Minibinder design against a putative 4-hydroxy-4-methyl-2-oxoglutarate aldolase

Target sequence: MEFQTADLCDANESRVKIVSPMFRSYGGRGAFCGRITTLKVFEDNSLVRTALEGPGQGKVLVVDGGGSMRCALVGDQLALLGVKNQWAGVIVYGCIRDSKAIGTMELGVFALGSHPLKSIKKGAGDVDIAVTFGGVTFTPGHFIYADEDGVVVSESSLL

Starting binder: SNPYNLTKKEFIELAERMLRKAERDKANGEGDGQDAIIEYIEEALRRARAAPDDADDDAFYFRAQ

Folding the sequences together gives this model.
């Protein structure tokens, strides 16, 4: 399924919310889209692993990591689970690691940056709640579209 | 697509390092999910080792099933 976020914005001006520019692309899939599922976590990636172990069904996992630049929430092993379990991508408001390996994977991975330290695993966080960053609220079940130009969200499918 | 444009040798070296890391994490009690990760890496290694050196980008890449 092909799209350009610029074209989506041109055709759907009243239906899109546009995320502030903040992400770098790390995954082997430079453009990806799907239904949103969300996590709200802080420097703890237990729930990220649990989500990616589940069936992705072409969804995009939106991880509100609080914007932390102190550790990584996603590494090569969690990204591999995303590929294996048919996730379209993962968007991390925070950091990833293992960027070379992640770049070899058929998965969208956007993040603020890379950080070599792993996060903790204490099981903390919230699943499938609305999260807000980049001037946009990400609501579970809504749609997200990401490419080289940015990230847009909509309540219903734009395709 | 393969954004790092890895050769067969480079991909095998990367995947073998990832496999050793996953095996160490399993040995250190990282839990049941490690078997699925190890199996996925092992399958990618089998495909890469069997592919000709000049195979297309998909041979040296972790792709969706």
């Amino acid at each position: 399924m092909e799209f350009q976020t610029a074209d989506l914005c041109d055709a759907n001006e009243s239906r899109v919310k546009i995320v502030s520019p903040m992400f770098r692309s790390y995954g082997g899939r430079g453009a990806f889209c799907g239904r949103i599922t969300t996590l709200k976590v802080f420097e703890d990636n237990s729930l990220v692993r649990t989500a990616l172990e589940g069936p992705g069904q072409g969804k995009v996992l939106v991880v509100d990591g609080g914007g932390s630049m102190r550790c990584a929430l996603v590494g090569d092993q969690l990204a591999l689970l995303g590929v294996k379990n048919q996730w379209a991508g993962v968007i991390v408001y925070g950091c990833i690691r293992d960027s070379k390996a992640i770049g070899t994977m058929e998965l969208g991975v956007f993040a603020l940056g890379s950080h070599p330290l792993k996060s903790i695993k204490k099981g903390a966080g919230d699943v499938d709640i609305a999260v807000t960053f980049g001037g946009v609220t990400f609501t579970p079940g809504h749609f997200i579209y990401a490419d080289e130009d940015g990230v847009v969200v909509s309540e219903s499918s734009l395709l | 697509s393969n954004p790092y444009n890895l050769t067969k040798k480079e991909f095998i070296e990367l995947a073998e390092r990832m496999l050793r890391k996953a095996e160490r994490d399993k040995a250190n009690g990282e839990g049941d999910g490690q078997d699925a990760i190890i199996e996925y890496i092992e399958e990618a290694l089998r495909r890469a080792r069997a592919a000709p050196d000049d195979a297309d980008d998909d041979a040296f890449y972790f792709r969706a099933q």

All structures and outcomes here were predicted rather than measured, and real binding may differ.

Step 1. With the swaps P3H, A22V and Q34M in the starting binder, computed binding stayed about level. Pro3 had rested on target Gly28; His3 also reached Tyr26, Gly27 and Gly103, making a backbone hydrogen bond to the last. Val22, in helix 1, touched target Gln77 more fully than alanine had. In helix 2, Met34 lay against target Arg49 but gave up the glutamine's hydrogen bonds to Arg49 and Gln77. Gains and losses may have cancelled, and the starting design remained the running best.

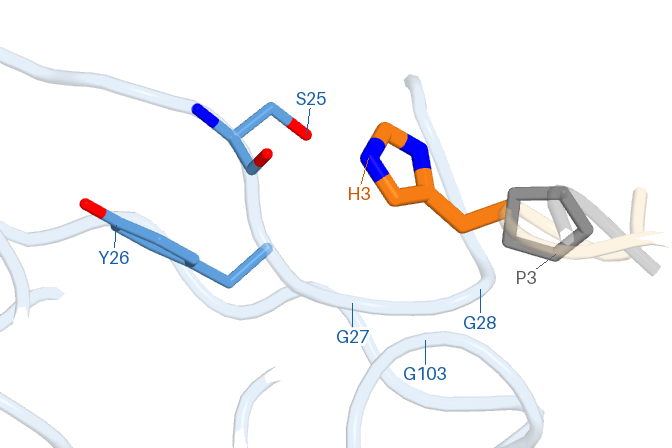
P3H beside target Ser25 to Gly28 and Gly103, with the old side chain in gray, the new one in orange and target residues in blue. The close-ups each come from a single predicted structure, whose polar contacts are dashed; some don't hold up in repeat predictions, and the text doesn't count them.

Step 2. L6I, in the binder's N-terminal loop, made no real difference to computed binding. Leu6 had leaned on target Thr104, whereas isoleucine, which branches closer to the backbone, only grazed it. That contact seemed to matter little, and the swap was not kept.

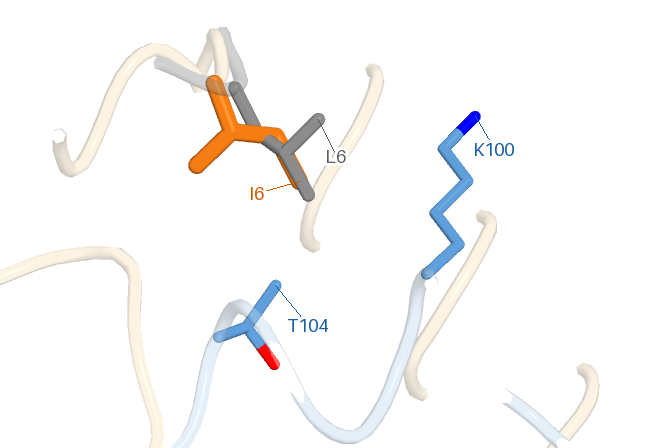
L6I with target Lys100 and Thr104.

Step 3. M18K sent computed binding sharply down. From helix 1, Met18 had lain across target Asp76, Leu80 and Ala101. Lys18 formed a salt bridge with Asp76 but let go of the two nonpolar residues, and binder Lys21 lost its own bridges to target Asp76 and Asp98. The new charge probably displaced an existing pairing while sacrificing hydrophobic contact.

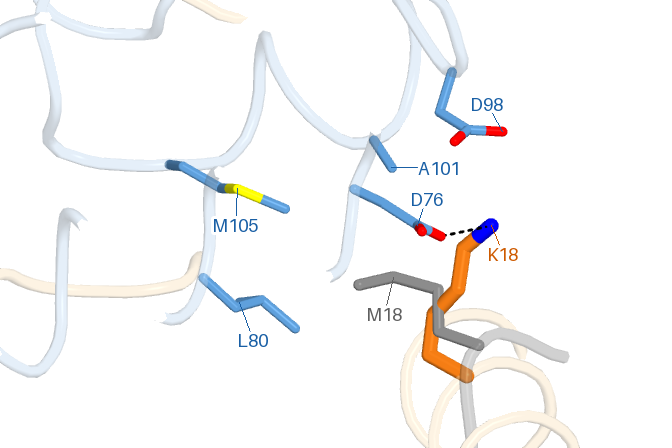
M18K among target Asp76, Leu80, Asp98, Ala101 and Met105.

Step 4. When P3Y, F11L and I41W were combined, computed binding went down steeply, and the binder could not be placed reliably on the target. In the running best, Pro3 met target Gly28, Phe11 brushed Thr104 and Ile41 sat against Leu80. Tryptophan may have been too bulky beside Leu80, but no swap could be singled out.

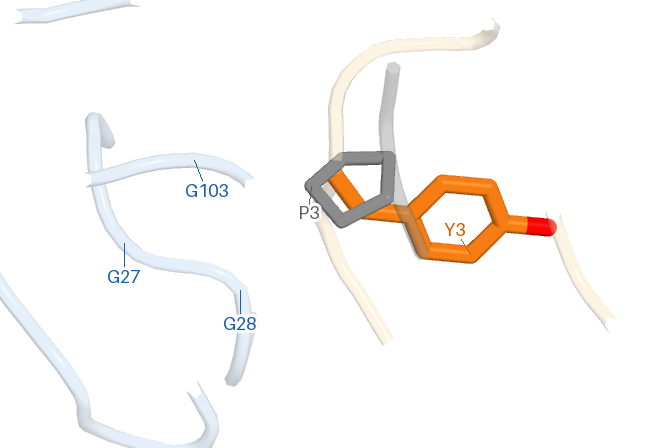
P3Y near target Gly27, Gly28 and Gly103.

Step 5. Computed binding went far down with L14Y, Q34H and R63K. In helix 1, Leu14 had covered target Ala101 and Thr104; the longer, more polar Tyr14 instead touched and hydrogen-bonded to Lys100. His34 lacked the glutamine's hydrogen bonds to target Arg49 and Gln77, while Lys63 met target Glu106 as arginine had. The contacts pointed toward positions 14 and 34 without separating them.

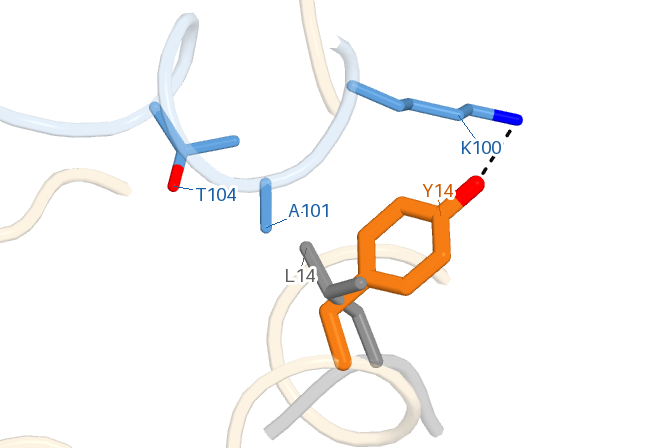
L14Y with target Lys100, Ala101 and Thr104.

Step 6. A22L, Y40K and F62L together took computed binding a long way down. Leu22 settled against target Gln77. Tyr40, in helix 2, had spanned target Leu80, Val83 and Lys84, but Lys40 reached only Lys84, a like charge. In the C-terminal loop, Leu62 kept the backbone hydrogen bonds to target Thr104 and Glu106 and the contact with Met105, but not the ring's packing against Leu80 and Thr104. Binder Met18 also left Leu80, so thinner cover of that hydrophobic residue was a plausible cause.

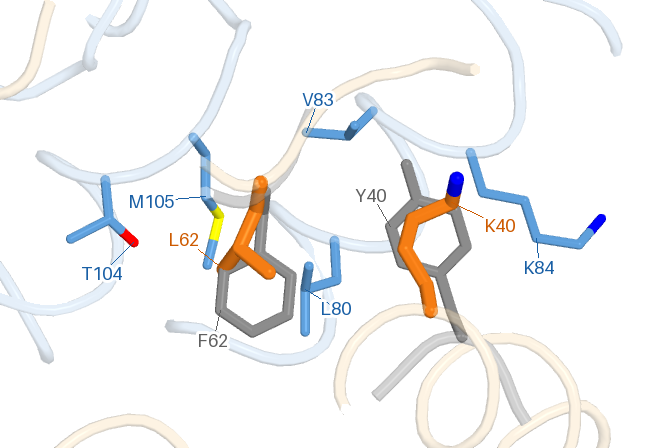
F62L and Y40K around target Leu80, Val83, Lys84, Thr104 and Met105.

Step 7. After F62H alone, computed binding went down. Phe62 had nestled among target Leu80, Thr104 and Met105, with its backbone bonded to Thr104 and Glu106. His62 merely skimmed Glu106, and binder Ala64 lost its backbone hydrogen bond to that residue. A smaller, polar ring apparently could not anchor the loop on this largely nonpolar patch.

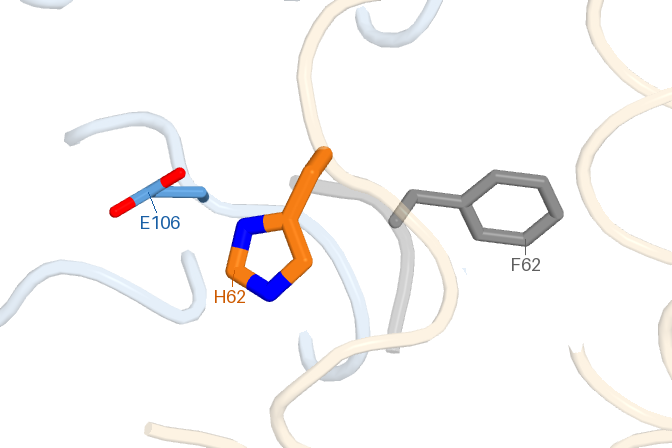
F62H near target Glu106, with the old binder superimposed on the new pose.

Step 8. Computed binding went up with P3R, and this design became the running best. Arg3 lay against target Gly28, as proline had. At the other end of the binder, Gln65 gained a backbone hydrogen bond to target Gln86, but that bond had also appeared in step 1 with no net benefit. Arginine is flexible and rich in hydrogen bond donors, which could suit an exposed target loop, though the contacts at this step did not explain the gain.

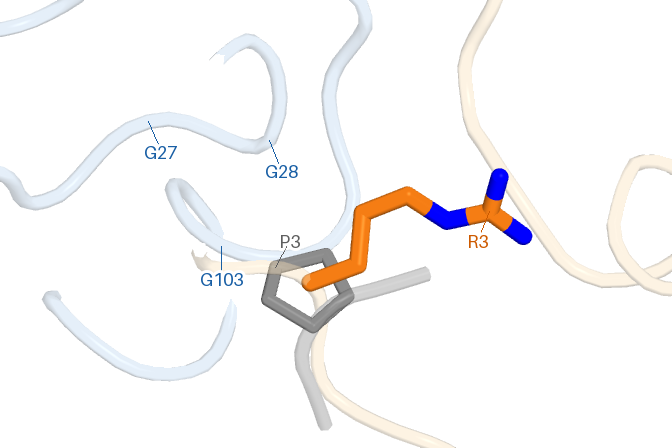
P3R beside target Gly27, Gly28 and Gly103.

Step 9. Adding L14Y, F62L and Q65E to the Arg3 design brought computed binding down heavily and left no trustworthy model of the complex. Beforehand, Leu14 had touched target Ala101, Phe62 had occupied the patch at Leu80 and Met105, and the Gln65 backbone had bonded to Gln86. Disturbing two hydrophobic contacts at once may have been too much, although the added negative charge could also have contributed.

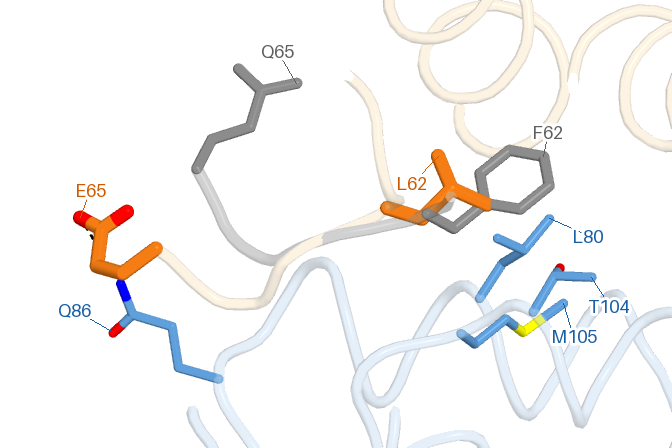
F62L and Q65E with target Leu80, Gln86, Thr104 and Met105.

Step 10. The trio M18V, D25N and F62T moved computed binding down. Val18 stayed by target Asp76 and made a backbone hydrogen bond to Gln77, but no longer reached Leu80 or Ala101. Asn25, also in helix 1, lost the aspartate's hydrogen bond to Gln77. Thr62 had no lasting hold on the target, and binder Tyr61 lost its hydrogen bonds to the backbone of target Gly28 and Met105. Each swap removed something, so the cost may have been shared.

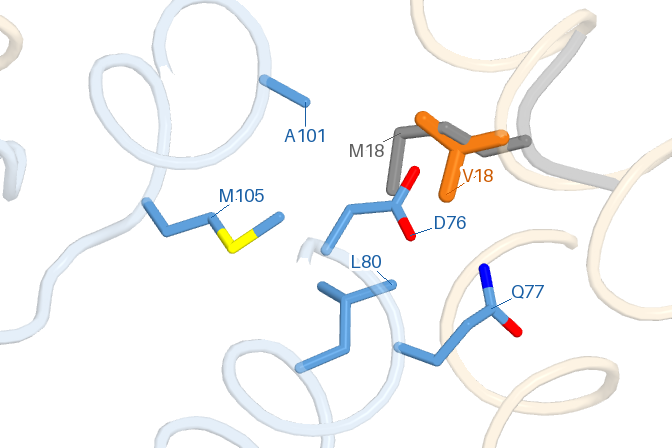
M18V among target Asp76, Gln77, Leu80, Ala101 and Met105.

Step 11. Y4K, L14Y and Y40W drove computed binding far down, with the binder's position left uncertain. Tyr4 had lain along target Lys100 and Gly103, so lysine there risked charge repulsion. The other swaps enlarged side chains facing target Ala101 and the Leu80, Val83 and Lys84 surface. Tyr14 had again featured in a large drop, though always alongside other swaps.

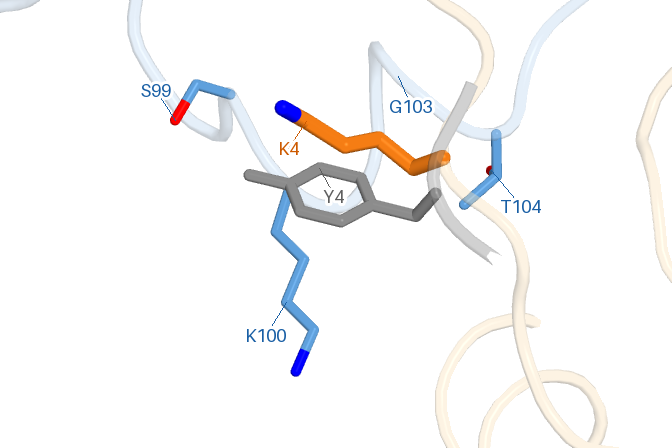
Y4K near target Ser99, Lys100, Gly103 and Thr104.

Step 12. On its own, I37Y pushed computed binding sharply down. Ile37, in helix 2, had fitted against target Gln77 and Leu81. Tyr37 touched both and added Leu80, yet binder Met18 lost target Ala101 and binder Gln34 lost its hydrogen bond to target Arg49. The larger ring seemed to gain local contact at the expense of how both helices were seated.

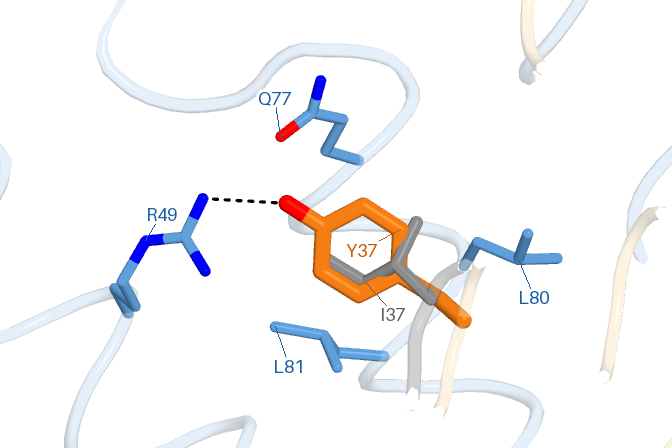
I37Y with target Arg49, Gln77, Leu80 and Leu81.

Step 13. F62L was tried by itself, and computed binding went down. Leu62 retained target Leu80, Met105 and the backbone hydrogen bonds, but lost the packing against Thr104. Further along the binder, Ala64 and Gln65 lost their backbone bonds to target Glu106 and Gln86. Together with step 7, this suggested that the site needed both the breadth and the nonpolar character of phenylalanine.

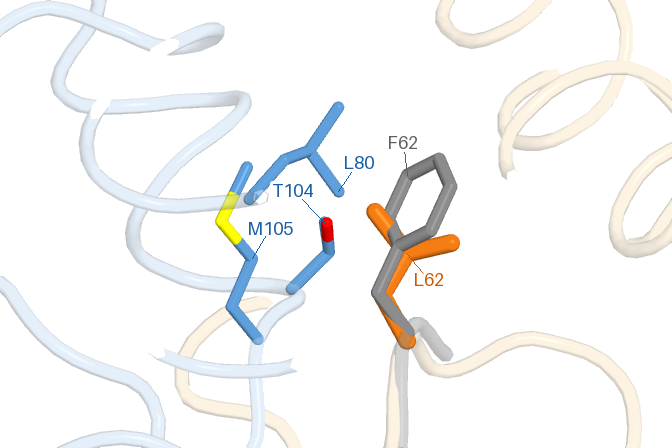
F62L against target Leu80, Thr104 and Met105.

Step 14. S1D, Y4F and M18I left computed binding essentially unchanged. Asp1 lost the serine's hydrogen bond to the backbone of target Gly28, and Phe4 moved from target Lys100 and Gly103 to Gly28, Thr104 and Glu106. Ile18 held target Asp76 and Leu80, though not Ala101, while binder Glu30 gained a salt bridge with target Lys118. Unlike lysine or valine at position 18, isoleucine still reached Leu80, perhaps why it was tolerated here. The running best stayed as it was.

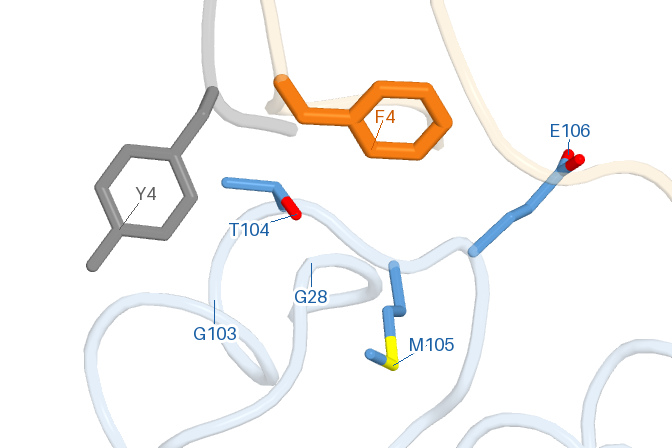
Y4F near target Gly28 and Gly103 to Glu106, with the old binder overlaid on the new pose.

Step 15. Under A22L, I37V and A64N, computed binding went down by a wide margin. Leu22 met target Gln77, while the shorter Val37 left Gln77 and touched Leu80 and Leu81. Asn64 added contact with target Val83 and hydrogen bonds to the backbone of Trp87 and Glu106. As in step 12, binder Met18 lost target Ala101 and binder Gln34 lost its bond to target Arg49. This hinted that position 37 needed a close fit, although Leu22 had also been part of an earlier large drop.

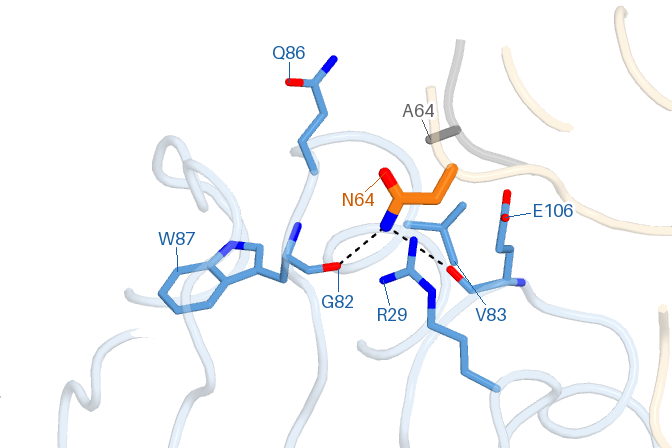
A64N with target Val83, Gln86, Trp87 and Glu106.

Step 16. Y40V, Y61T and A64P moved computed binding up, and all three joined Arg3 in the running best. Val40 kept only target Lys84 from the tyrosine's footprint. Thr61 just brushed target Thr104 and Glu106, giving up the tyrosine's packing and its hydrogen bonds to the backbone of Gly28 and Met105. Pro64 traded a backbone bond to target Glu106 for contact with Val83. These mostly reduced contacts did not account for the improvement. Proline may have stiffened the loop while covering the valine that Tyr40 had left, but no swap was tested alone.

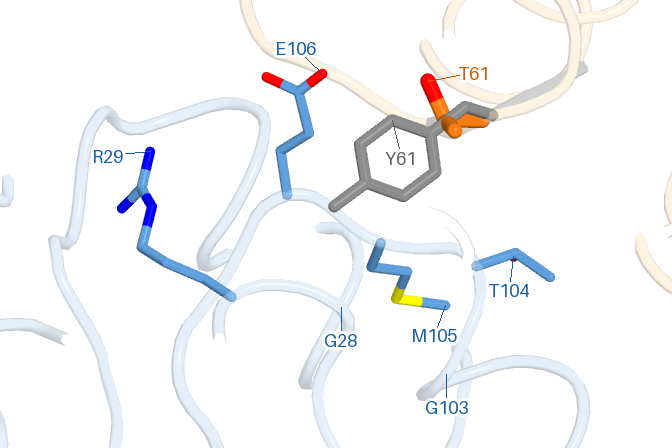
Y61T beside target Gly28, Thr104, Met105 and Glu106.

Step 17. With I41M in helix 2 of the new running best, computed binding went down. Both side chains lay against target Leu80, so the contacts offered no clear reason. The branched, less flexible isoleucine may have held its place more firmly.

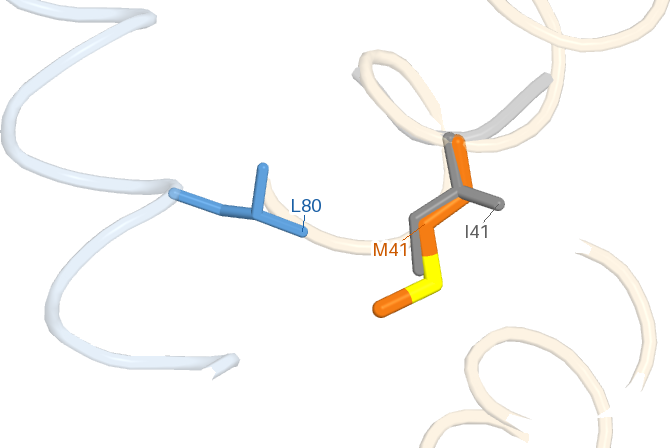
I41M next to target Leu80.

Step 18. Computed binding held steady after D32A. Neither side chain at this helix 2 position made persistent contact with the target, and the loss of binder Ala36's contact with target Lys84 had no evident cost. Asp32 was retained.

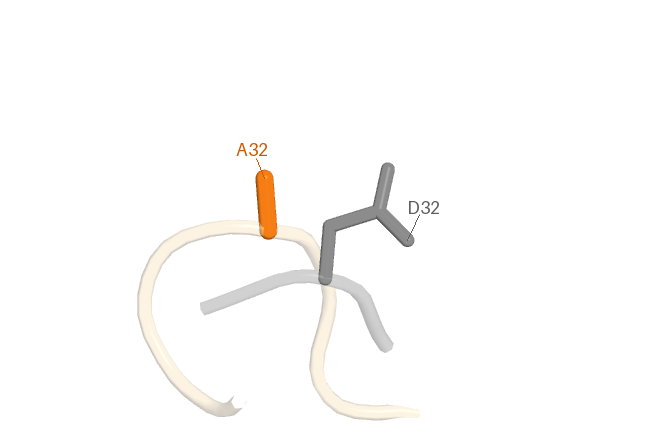
D32A, with no target residue near enough to be drawn.

Step 19. E43L produced no appreciable shift in computed binding. Neither glutamate nor leucine engaged the target consistently from this part of helix 2, so the added hydrophobic surface presumably had nothing to cover. The swap was not carried forward.

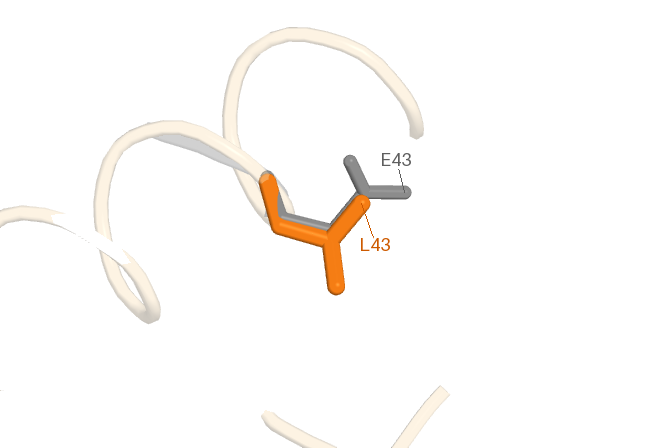
E43L, too far from the target for any of its residues to be drawn.

The best design overall came from step 16 and carried P3R, Y40V, Y61T and A64P. Its computed binding was far above that of the start, and its interface was predicted with confidence. In the final model, Arg3 hydrogen-bonded to the backbone of target Ser25, Tyr26 and Gly27, a possible reason for its benefit, and binder Glu39 formed a salt bridge with target Lys84.

Final binder: SNRYNLTKKEFIELAERMLRKAERDKANGEGDGQDAIIEVIEEALRRARAAPDDADDDAFTFRPQ

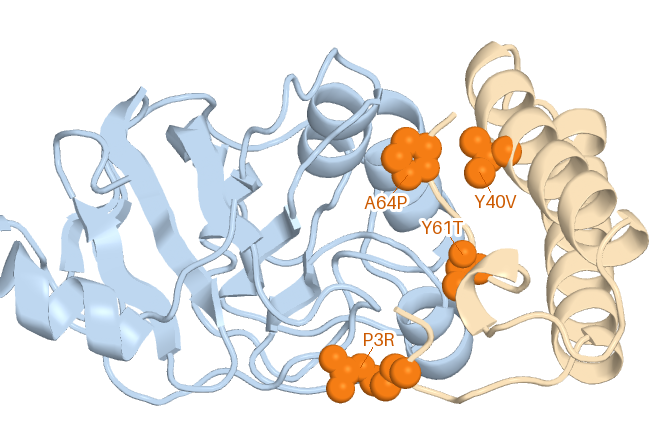
The whole final complex, with the target in pale blue, the binder in pale orange and side chains that differ from the start as orange spheres.

The predictions favored closely fitting nonpolar side chains around target Leu80, Leu81, Ala101, Thr104 and Met105. On the binder, that meant phenylalanine at 62, isoleucine at 37 and 41, methionine or possibly isoleucine at 18, and probably leucine at 14. Around this core they favored arginine at 3 against the target's Ser25 to Gly28 loop, and the combination of Val40, Thr61 and Pro64. Binder Lys21 remained paired with target Asp76 and Asp98, and binder Asp25 and Gln34 with target Gln77, though the need for these polar contacts was not tested in isolation. The predictions argued against lysine at 18, tyrosine at 37, methionine at 41, a smaller or polar residue at 62 and, less certainly, tyrosine at 14. Swaps at 32 and 43, off the interface, brought no computed gain.